H84 of the target, a BolA-like protein from saccharomyceta, sits at the end of a loop, just ahead of the strand running from G85 to L88. Nearby, a helix presents V66, H69, K70 and N73. The binder is an antibody Fv whose residues are marked HC (heavy chain) or LC (light chain) and numbered sequentially along each chain; unmarked residues are the target's. All structures and binding outcomes here are computed, not measured.

Target sequence: MLKYNSVVKQLSKRLYSMSSQEQYIYDKITKQLNPKSLQVADISGGCGSMFSIQVSSEKFKGLSIVKQHKLVNEILKDDIGKWHGLQLKTSSKV

Starting design: VH: QVQLQESGPGLVKPSETLSLTCTVSGFSISDSTWHWVRQAPGKGLEWLGVINGNGNPYYNTPFTSRLTISVDTSKNQFSLKLSSVTAADTAVYYCARIYNLALDHWGQGTLVTVSS VL: EIVLTQSPDFQSVTPKEKVTITCRASQSLSIYLHWYQQKPDQSPKLLIKHVDTLESGIPSRFSGSGSGTDFTLTINSLEAEDAATYYCQQSNNAPLTFGQGTKLEIK

Folding the sequences together gives this model.
């Protein structure tokens, strides 16, 4: 019983912990897109320069997928210049 | 006016370490990520790895045991060391800059031949 | 690792013709799919970034298109100077990967 609560706390700690750079990107996208959902994760494994971003927003309505991705790219233009990888998933569904 | 220039020995003996330096001008090395790409004669492009301005590298899987990439911000340079080379490591080696996730500037390349 | 497969490997083409080169990714990509031109004894040169954005100084006869797993480079009216090898490249995941290349020759 006591060990179960410790394991749950450990798993919760891993799942909720965002780096300061992840939080910075999260806040920047939130301001610009007012998203229904948003997930930001550093996926670099040690480089600190590769991200995965999933975002849904009404601001994507009427845009092709390529245009939705270019909108995110424009929002992050000053940040992406230092990255070597970015995975985007976007949706206009709210 | 971003320019990249590879330098280092063009001939390396088998089992020794291949060592190259890329000198960057017209742009601060701290503001981007810096890549090594090679091309064996008559073959395609092979990505070796990357380093950011903070000295954090990422290596392509086949090279993780032999490849070291480093950065010297005071000289605006980054470097490649590939240990235990064989004839299969004979290639033209390019350094390149990423910008907006594309490799927009490349060095002119330097041929490194591994031969006895 | 994301594998990029180009088609064709080689094409011999008459000037003024339209040329299409395809790049197929082993998994769905975002816009970070790029095209490079490499002439003999030269470094690769960025032609098109983000699927369809021409790099500065690149002639408008070059265009890019596609999404998901299927991407295309088009040369609408081939010039003799376009004889080169063309590579697609992705920056969605490390390791960064290139297609195997498509060599264009002039008939």
């Amino acid at each position: 019983m006591l060990k179960y609560n410790s394991v749950v706390k450990q798993l919760s700690k891993r799942l909720y912990s965002m780096s300061s750079q992840e939080q910075y990107i999260y806040d920047k996208i939130t301001k610009q897109l007012n998203p229904k959902s948003l997930q930001v994760a550093d996926i670099s494994g040690g480089c600190g320069s590769m991200f995965s971003i999933q975002v849904s927003s009404e601001k994507f309505k009427g845009l092709s997928i390529v245009k939705q991705h270019k909108l995110v790219n424009e929002i992050l233009k000053d940040d992406i210049g230092k990255w070597h990888g970015l995975q985007l998933k976007t949706s206009s569904k709210v | 006016q971003v320019q990249l220039q590879e330098s280092g020995p063009g001939l390396v003996k088998p089992s020794e370490t291949l060592s190259l330096t890329c000198t960057v001008s017209g742009f601060s090395i701290s503001d981007s990520t810096w890549h090594w790409v090679r091309q064996a004669p008559g073959k395609g492009l092979e990505w070796l790895g990357v380093i950011n301005g903070n000295g954090n590298p990422y290596y392509n899987t086949p090279f993780t045991s032999r490849l070291t990439i480093s950065v010297d911000t005071s000289k605006n340079q980054f470097s490649l060391k590939l240990s235990s080379v064989t004839a299969a490591d004979t290639a033209v080696y390019y350094c390149a800059r990423i910008y907006n996730l594309a490799l927009d500037h490349w060095g002119q390349g330097t041929l490194v031949t591994v031969s006895s | 690792e994301i594998v990029l497969t180009q088609s064709p490997d080689f094409q011999s083409v008459t000037p003024k013709e339209k040329v299409t080169i395809t790049c197929r990714a082993s998994q769905s990509l975002s816009i970070y799919l790029h095209w490079y031109q490499q002439k003999p004894d030269q470094s690769p040169k960025l032609l098109i970034k983000h699927v369809d954005t021409l790099e500065s100084g690149i002639p408008s006869r070059f265009s890019g298109s596609g999404s998901g797993t299927d991407f295309t480079l088009t040369i609408n009216s081939l010039e003799a100077e376009d004889a080169a090898t063309y590579y697609c490249q992705q920056s969605n995941n490390a390791p960064l990967t290139f297609g195997q290349g498509t060599k264009l020759e002039i008939k």

At the outset, the HC loops meet H84 and its neighbours, while the LC loops cover the helix and strand. Each variant is made from the incumbent, the best design so far, and compared with it.

Does HC I98->M strengthen the binder's hold on the target? Yes, it strengthens predicted binding, and the variant becomes the incumbent. This CDR-H3 position rests against H84 with either side chain, and HC T33 now also meets W83. Methionine is unbranched and more flexible than isoleucine, which may let the target loop settle closer to the HC.

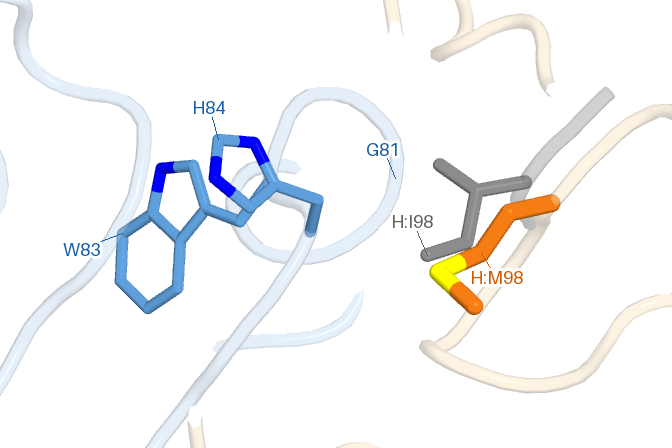
HC I98->M beside G81, W83 and H84, with the old side chain gray, the new one orange and target residues blue. These views use one predicted model apiece and draw its polar contacts as dashes; the text counts only contacts that most of the models share.

What do HC Y99->N and LC Y32->R do to complex formation? It is predicted to be strongly disfavoured. In the incumbent, HC Y99 lies against G81, while LC Y32 in CDR-L1 hydrogen-bonds to N73 and packs with it, L86 and L88. The variant cannot be placed reliably on the target. Losing both aromatic rings and putting a charge beside leucines may be costly, but the replacements cannot be judged separately.

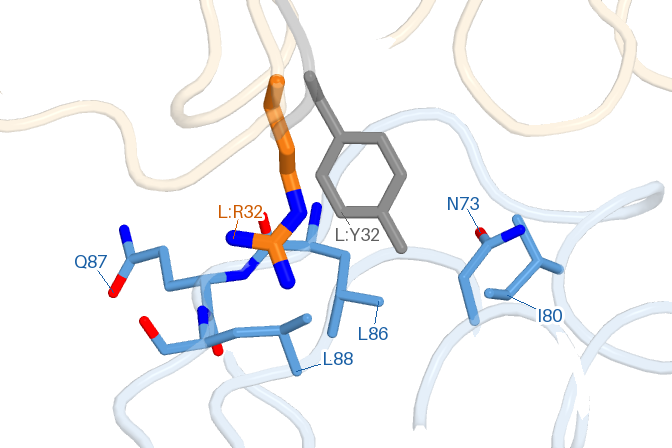
LC Y32->R, overlaid on the incumbent's pose, near N73, L86 and L88.

Do HC Y58->N and LC D52->N compromise binding relative to the incumbent? Yes, predicted binding suffers badly, and no dependable arrangement of the complex emerges. HC Y58 in CDR-H2 only grazes H84, whereas LC D52 in CDR-L2 forms a salt bridge with K70. Asparagine keeps aspartate's shape without its charge, a plausible cause, although the missing tyrosine may also matter.

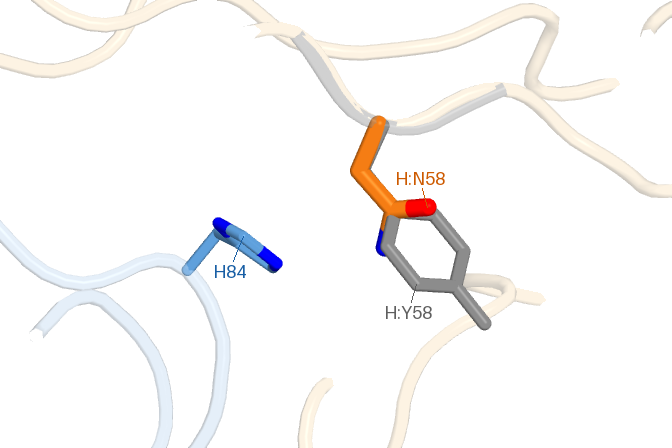
HC Y58->N, overlaid on the incumbent's pose, beside H84.

Is the pairing of HC Y99->F and HC L101->Y deleterious to binding? Yes, it is predicted to be highly deleterious. Phenylalanine retains the ring that meets G81, but tyrosine is bulkier than the leucine nestled among I80, W83, H84, G85 and L86. Crowding there is a reasonable guess, though the variant's pose is uncertain and neither replacement is tested alone.

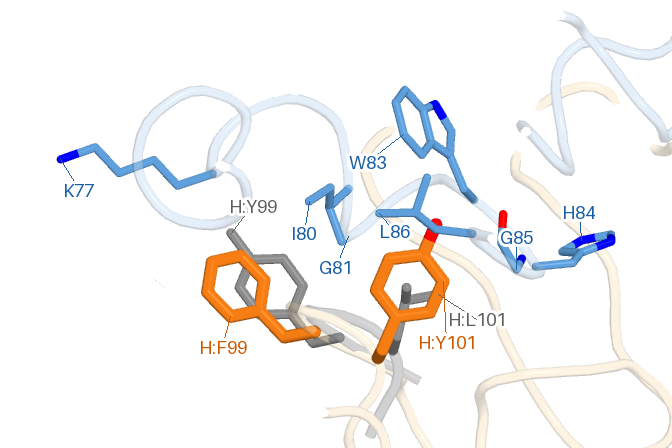
HC L101->Y and HC Y99->F among I80, G81, W83, H84 and L86.

Is the variant with HC N100->H and LC I31->H predicted to be the better binder? No, it is predicted to be far worse, with no trustworthy pose. HC N100 in CDR-H3 merely brushes K77, I80 and G81, while LC I31 fits against the helix at V66, H69, K70 and N73. A flat, polar imidazole may fill that space poorly, though either histidine could contribute.

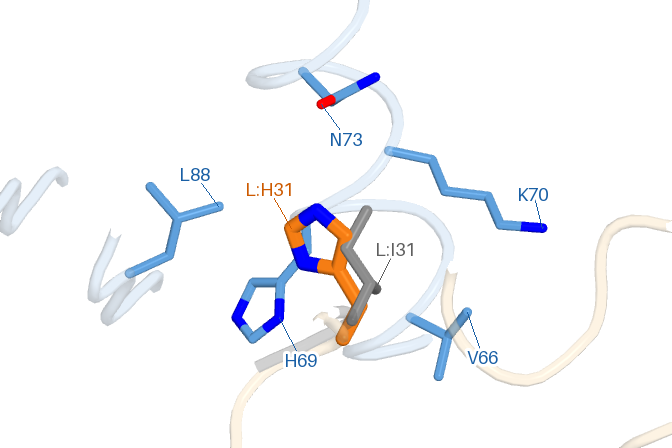
LC I31->H, overlaid on the incumbent's pose, facing V66, H69, K70 and N73.

Do LC A94->S and LC L96->N tighten the binder's grip? Yes, predicted binding strengthens greatly, and both CDR-L3 replacements are carried forward. Serine keeps alanine's contact with M50 and adds hydrogen bonds to the backbone and side chain of H84. Asparagine bonds to the H84 backbone where leucine hardly reaches the residue. HC T33 and HC Y58 also close in on H84, and LC N92 gains a backbone hydrogen bond with L86. Small polar groups appear to satisfy the polar atoms around H84, with the credit belonging to the pair.

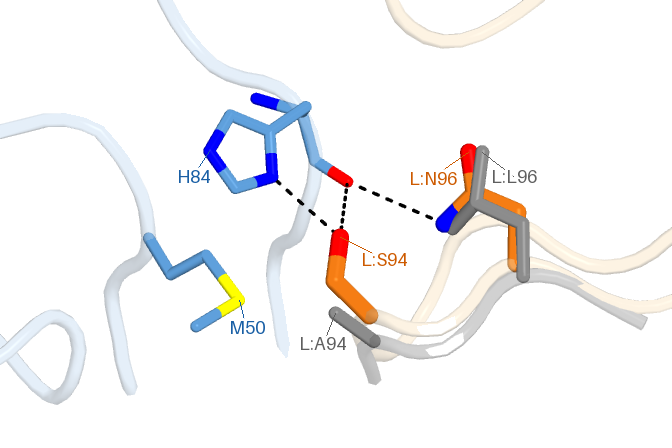
LC A94->S and LC L96->N beside M50 and H84.

How do LC I31->K and LC D52->Y affect complex formation? It is predicted to be heavily disfavoured, and the variant's placement is unresolved. The replacements remove both the isoleucine lying on the helix and the acid paired with K70. The new lysine may also repel K70, compounding the loss of charge complementarity.

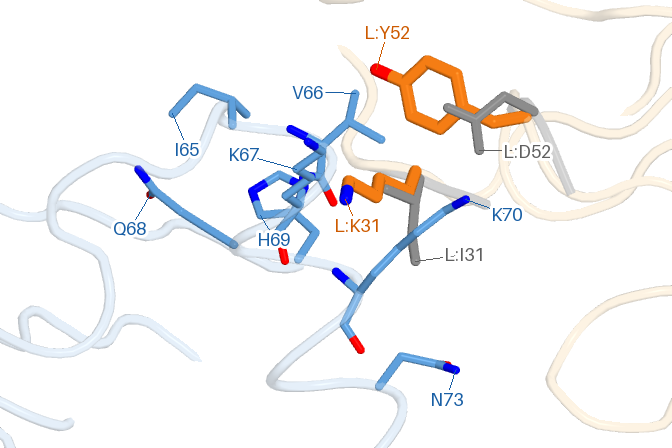
LC I31->K and LC D52->Y, overlaid on the incumbent's pose, near V66, H69, K70 and N73.

Does LC I31->P compromise binding relative to the incumbent? Yes, the prediction is a severe loss. Isoleucine covers V66, H69, K70 and N73, whereas the proline variant has no reliable pose. Proline reaches less far, lacks a backbone NH and restricts the loop's shape, so lost packing or a distorted CDR-L1 could be responsible. Here the position's sensitivity shows in isolation.

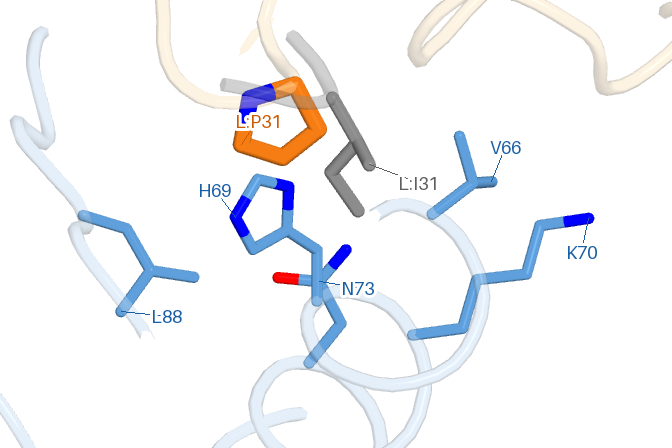
LC I31->P facing V66, H69, K70, N73 and L88.

Are HC S32->A and LC N93->L deleterious to binding? No, together they are predicted to be advantageous, and this variant becomes the incumbent. In CDR-H1, alanine gives up serine's hydrogen bond to the G81 backbone. In CDR-L3, LC N93 by now only skims I43, M50, G85 and Q87, whereas leucine packs against Q87. LC S30 also regains its bond to the L86 backbone. A closer fit along the strand may outweigh the lost bond, though neither replacement is isolated.

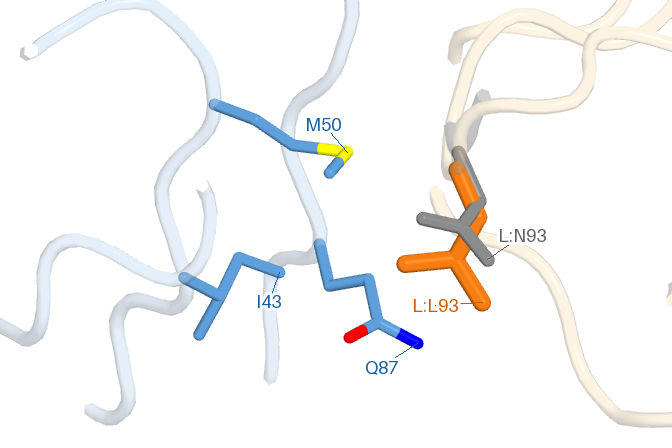
LC N93->L near I43, M50 and Q87.

Is the variant with LC D52->E and LC N92->L predicted to be the better binder? No, it is predicted to be much worse, and its pose is unsettled. Glutamate keeps the charge that pairs with K70, but its extra length may spoil the geometry. LC N92 bonds to L86 backbone to backbone, so leucine might act indirectly through loop shape. Either could account for the loss.

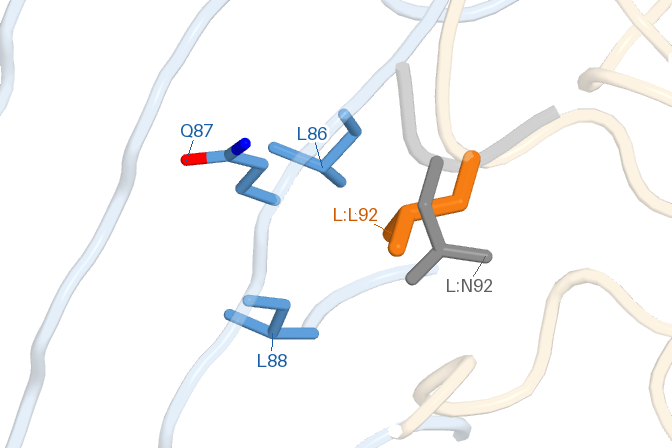
LC N92->L alongside L86, Q87 and L88.

Do HC S30->W and LC N92->I strengthen the hold on the target? No, predicted binding gets weaker. HC position 30 scarcely reaches K82 with either side chain, and LC I92 keeps the backbone bond with L86. However, LC S30 and LC S91 lose their bonds to the L86 backbone, and LC Y32 loses contact with L88. The branched isoleucine may shift its neighbours off the strand, although tryptophan cannot be excluded as a cause.

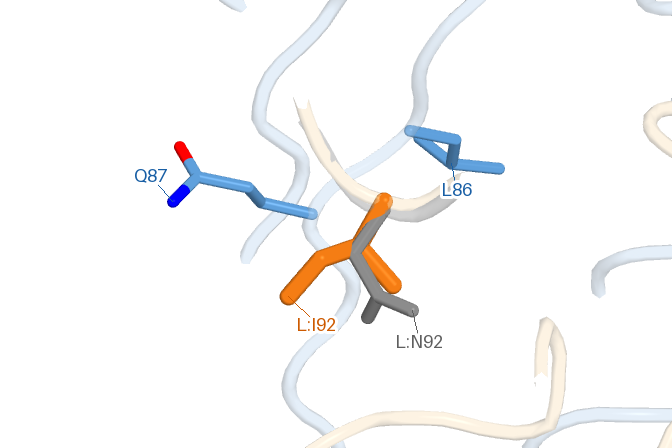
LC N92->I alongside L86 and Q87.

What does LC Y32->F do to complex formation? It is predicted to be disfavoured. The ring still lies against N73 and L86, but the hydrogen bond to N73 disappears, as do its contact with L88 and that of LC S30 with H69. The hydroxyl seems both to bond and to position CDR-L1 between helix and strand.

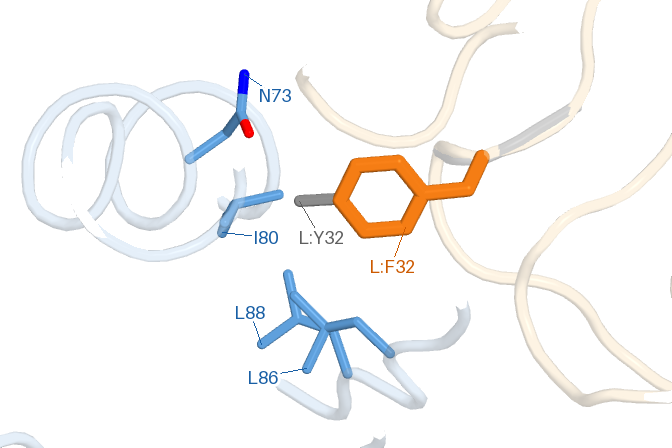
LC Y32->F among N73, I80, L86 and L88.

Do HC N100->H and LC I31->N compromise binding relative to the incumbent? Yes, predicted binding falls sharply. Histidine extends the contact with I80 to K77 and G81 and bonds to the K77 backbone. LC N31 touches H69 and bonds to it through its own backbone, but no longer packs against V66, K70 or N73. LC S30 also parts from H69, and LC Y32 from L88. Reduced cover on the helix probably outweighs the gains, consistent with the other variants at LC I31, but HC H100 is never tested alone.

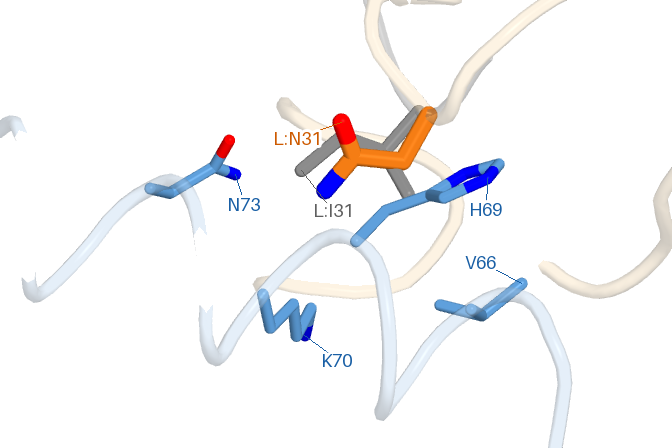
LC I31->N facing V66, H69, K70 and N73.

Is HC N100->S deleterious to binding? No, it is predicted to be about neutral, and the incumbent stays. Asparagine rests on I80, while the shorter serine makes only glancing contact with I80 and G81. That packing therefore seems to contribute little.

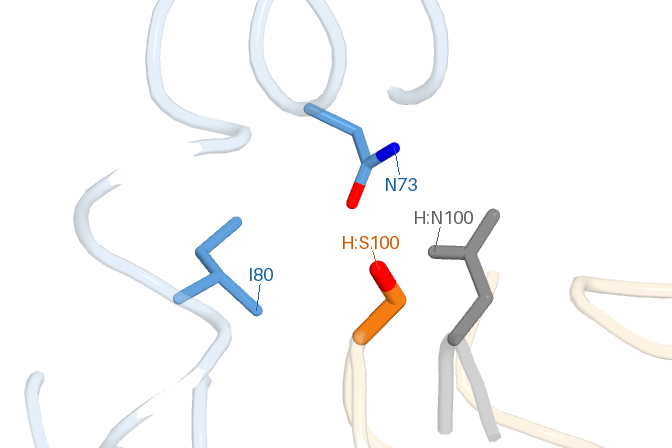
HC N100->S near N73 and I80.

Is the LC S94->N variant predicted to be the better binder? No, it is predicted to be far worse. Asparagine still meets M50 and bonds to the H84 side chain, but the bond to the H84 backbone is gone, and HC Y58 no longer packs there. Serine's short reach apparently lets it serve both parts of H84 without displacing neighbours.

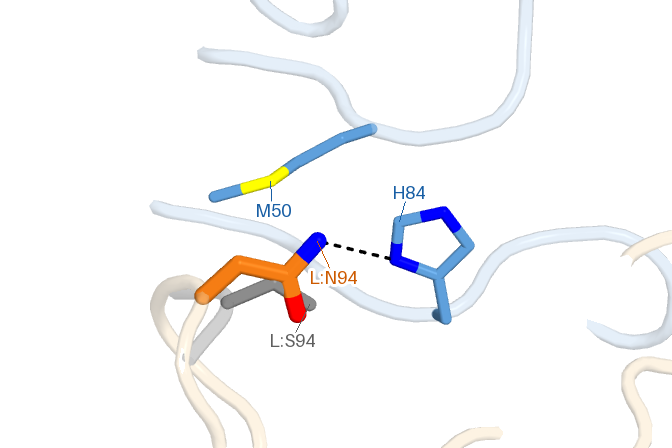
LC S94->N beside M50 and H84.

The best design overall carries HC S32->A, HC I98->M, LC N93->L, LC A94->S and LC L96->N. It is predicted to bind far better than the start, and its interface is modelled with confidence.

Final design: VH: QVQLQESGPGLVKPSETLSLTCTVSGFSISDATWHWVRQAPGKGLEWLGVINGNGNPYYNTPFTSRLTISVDTSKNQFSLKLSSVTAADTAVYYCARMYNLALDHWGQGTLVTVSS VL: EIVLTQSPDFQSVTPKEKVTITCRASQSLSIYLHWYQQKPDQSPKLLIKHVDTLESGIPSRFSGSGSGTDFTLTINSLEAEDAATYYCQQSNLSPNTFGQGTKLEIK

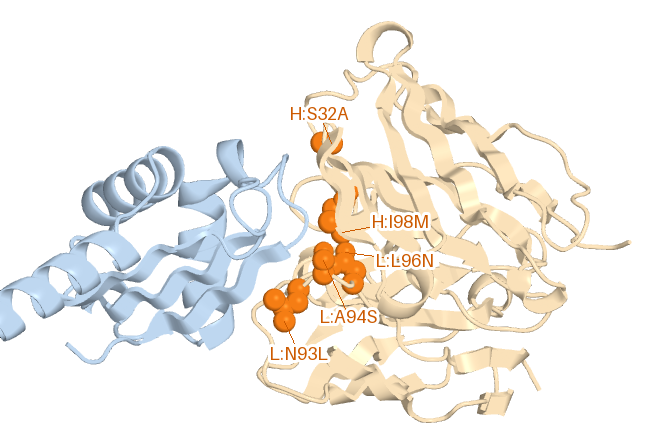
The whole final complex, with the target pale blue, the binder pale orange and side chains that differ from the start as orange spheres.

The predictions favour a binder that surrounds H84 with both packing and hydrogen bonds. HC T33, V50, Y58, M98 and L101 supply the packing, with flexible methionine preferred to isoleucine at HC 98. The bonds come from a small hydroxyl at LC 94 and an amide at LC 96. Along the strand, the favoured design has LC S30, S91 and N92 bonded to the L86 backbone, with leucine at LC 93 against Q87. On the helix, it has a branched hydrophobic side chain at LC 31, tyrosine at LC 32 for N73, and aspartate at LC 52 for K70. HC 100 tolerates a smaller residue.

The clearest things to avoid are proline at LC 31, loss of the hydroxyl at LC 32, and the longer asparagine at LC 94. With less certainty, because they come from paired replacements, the predictions also discourage polar or charged residues at LC 31, arginine at LC 32, hydrophobic residues at LC 92, a bulky ring at HC 101, and replacing LC D52, HC Y58 or HC Y99.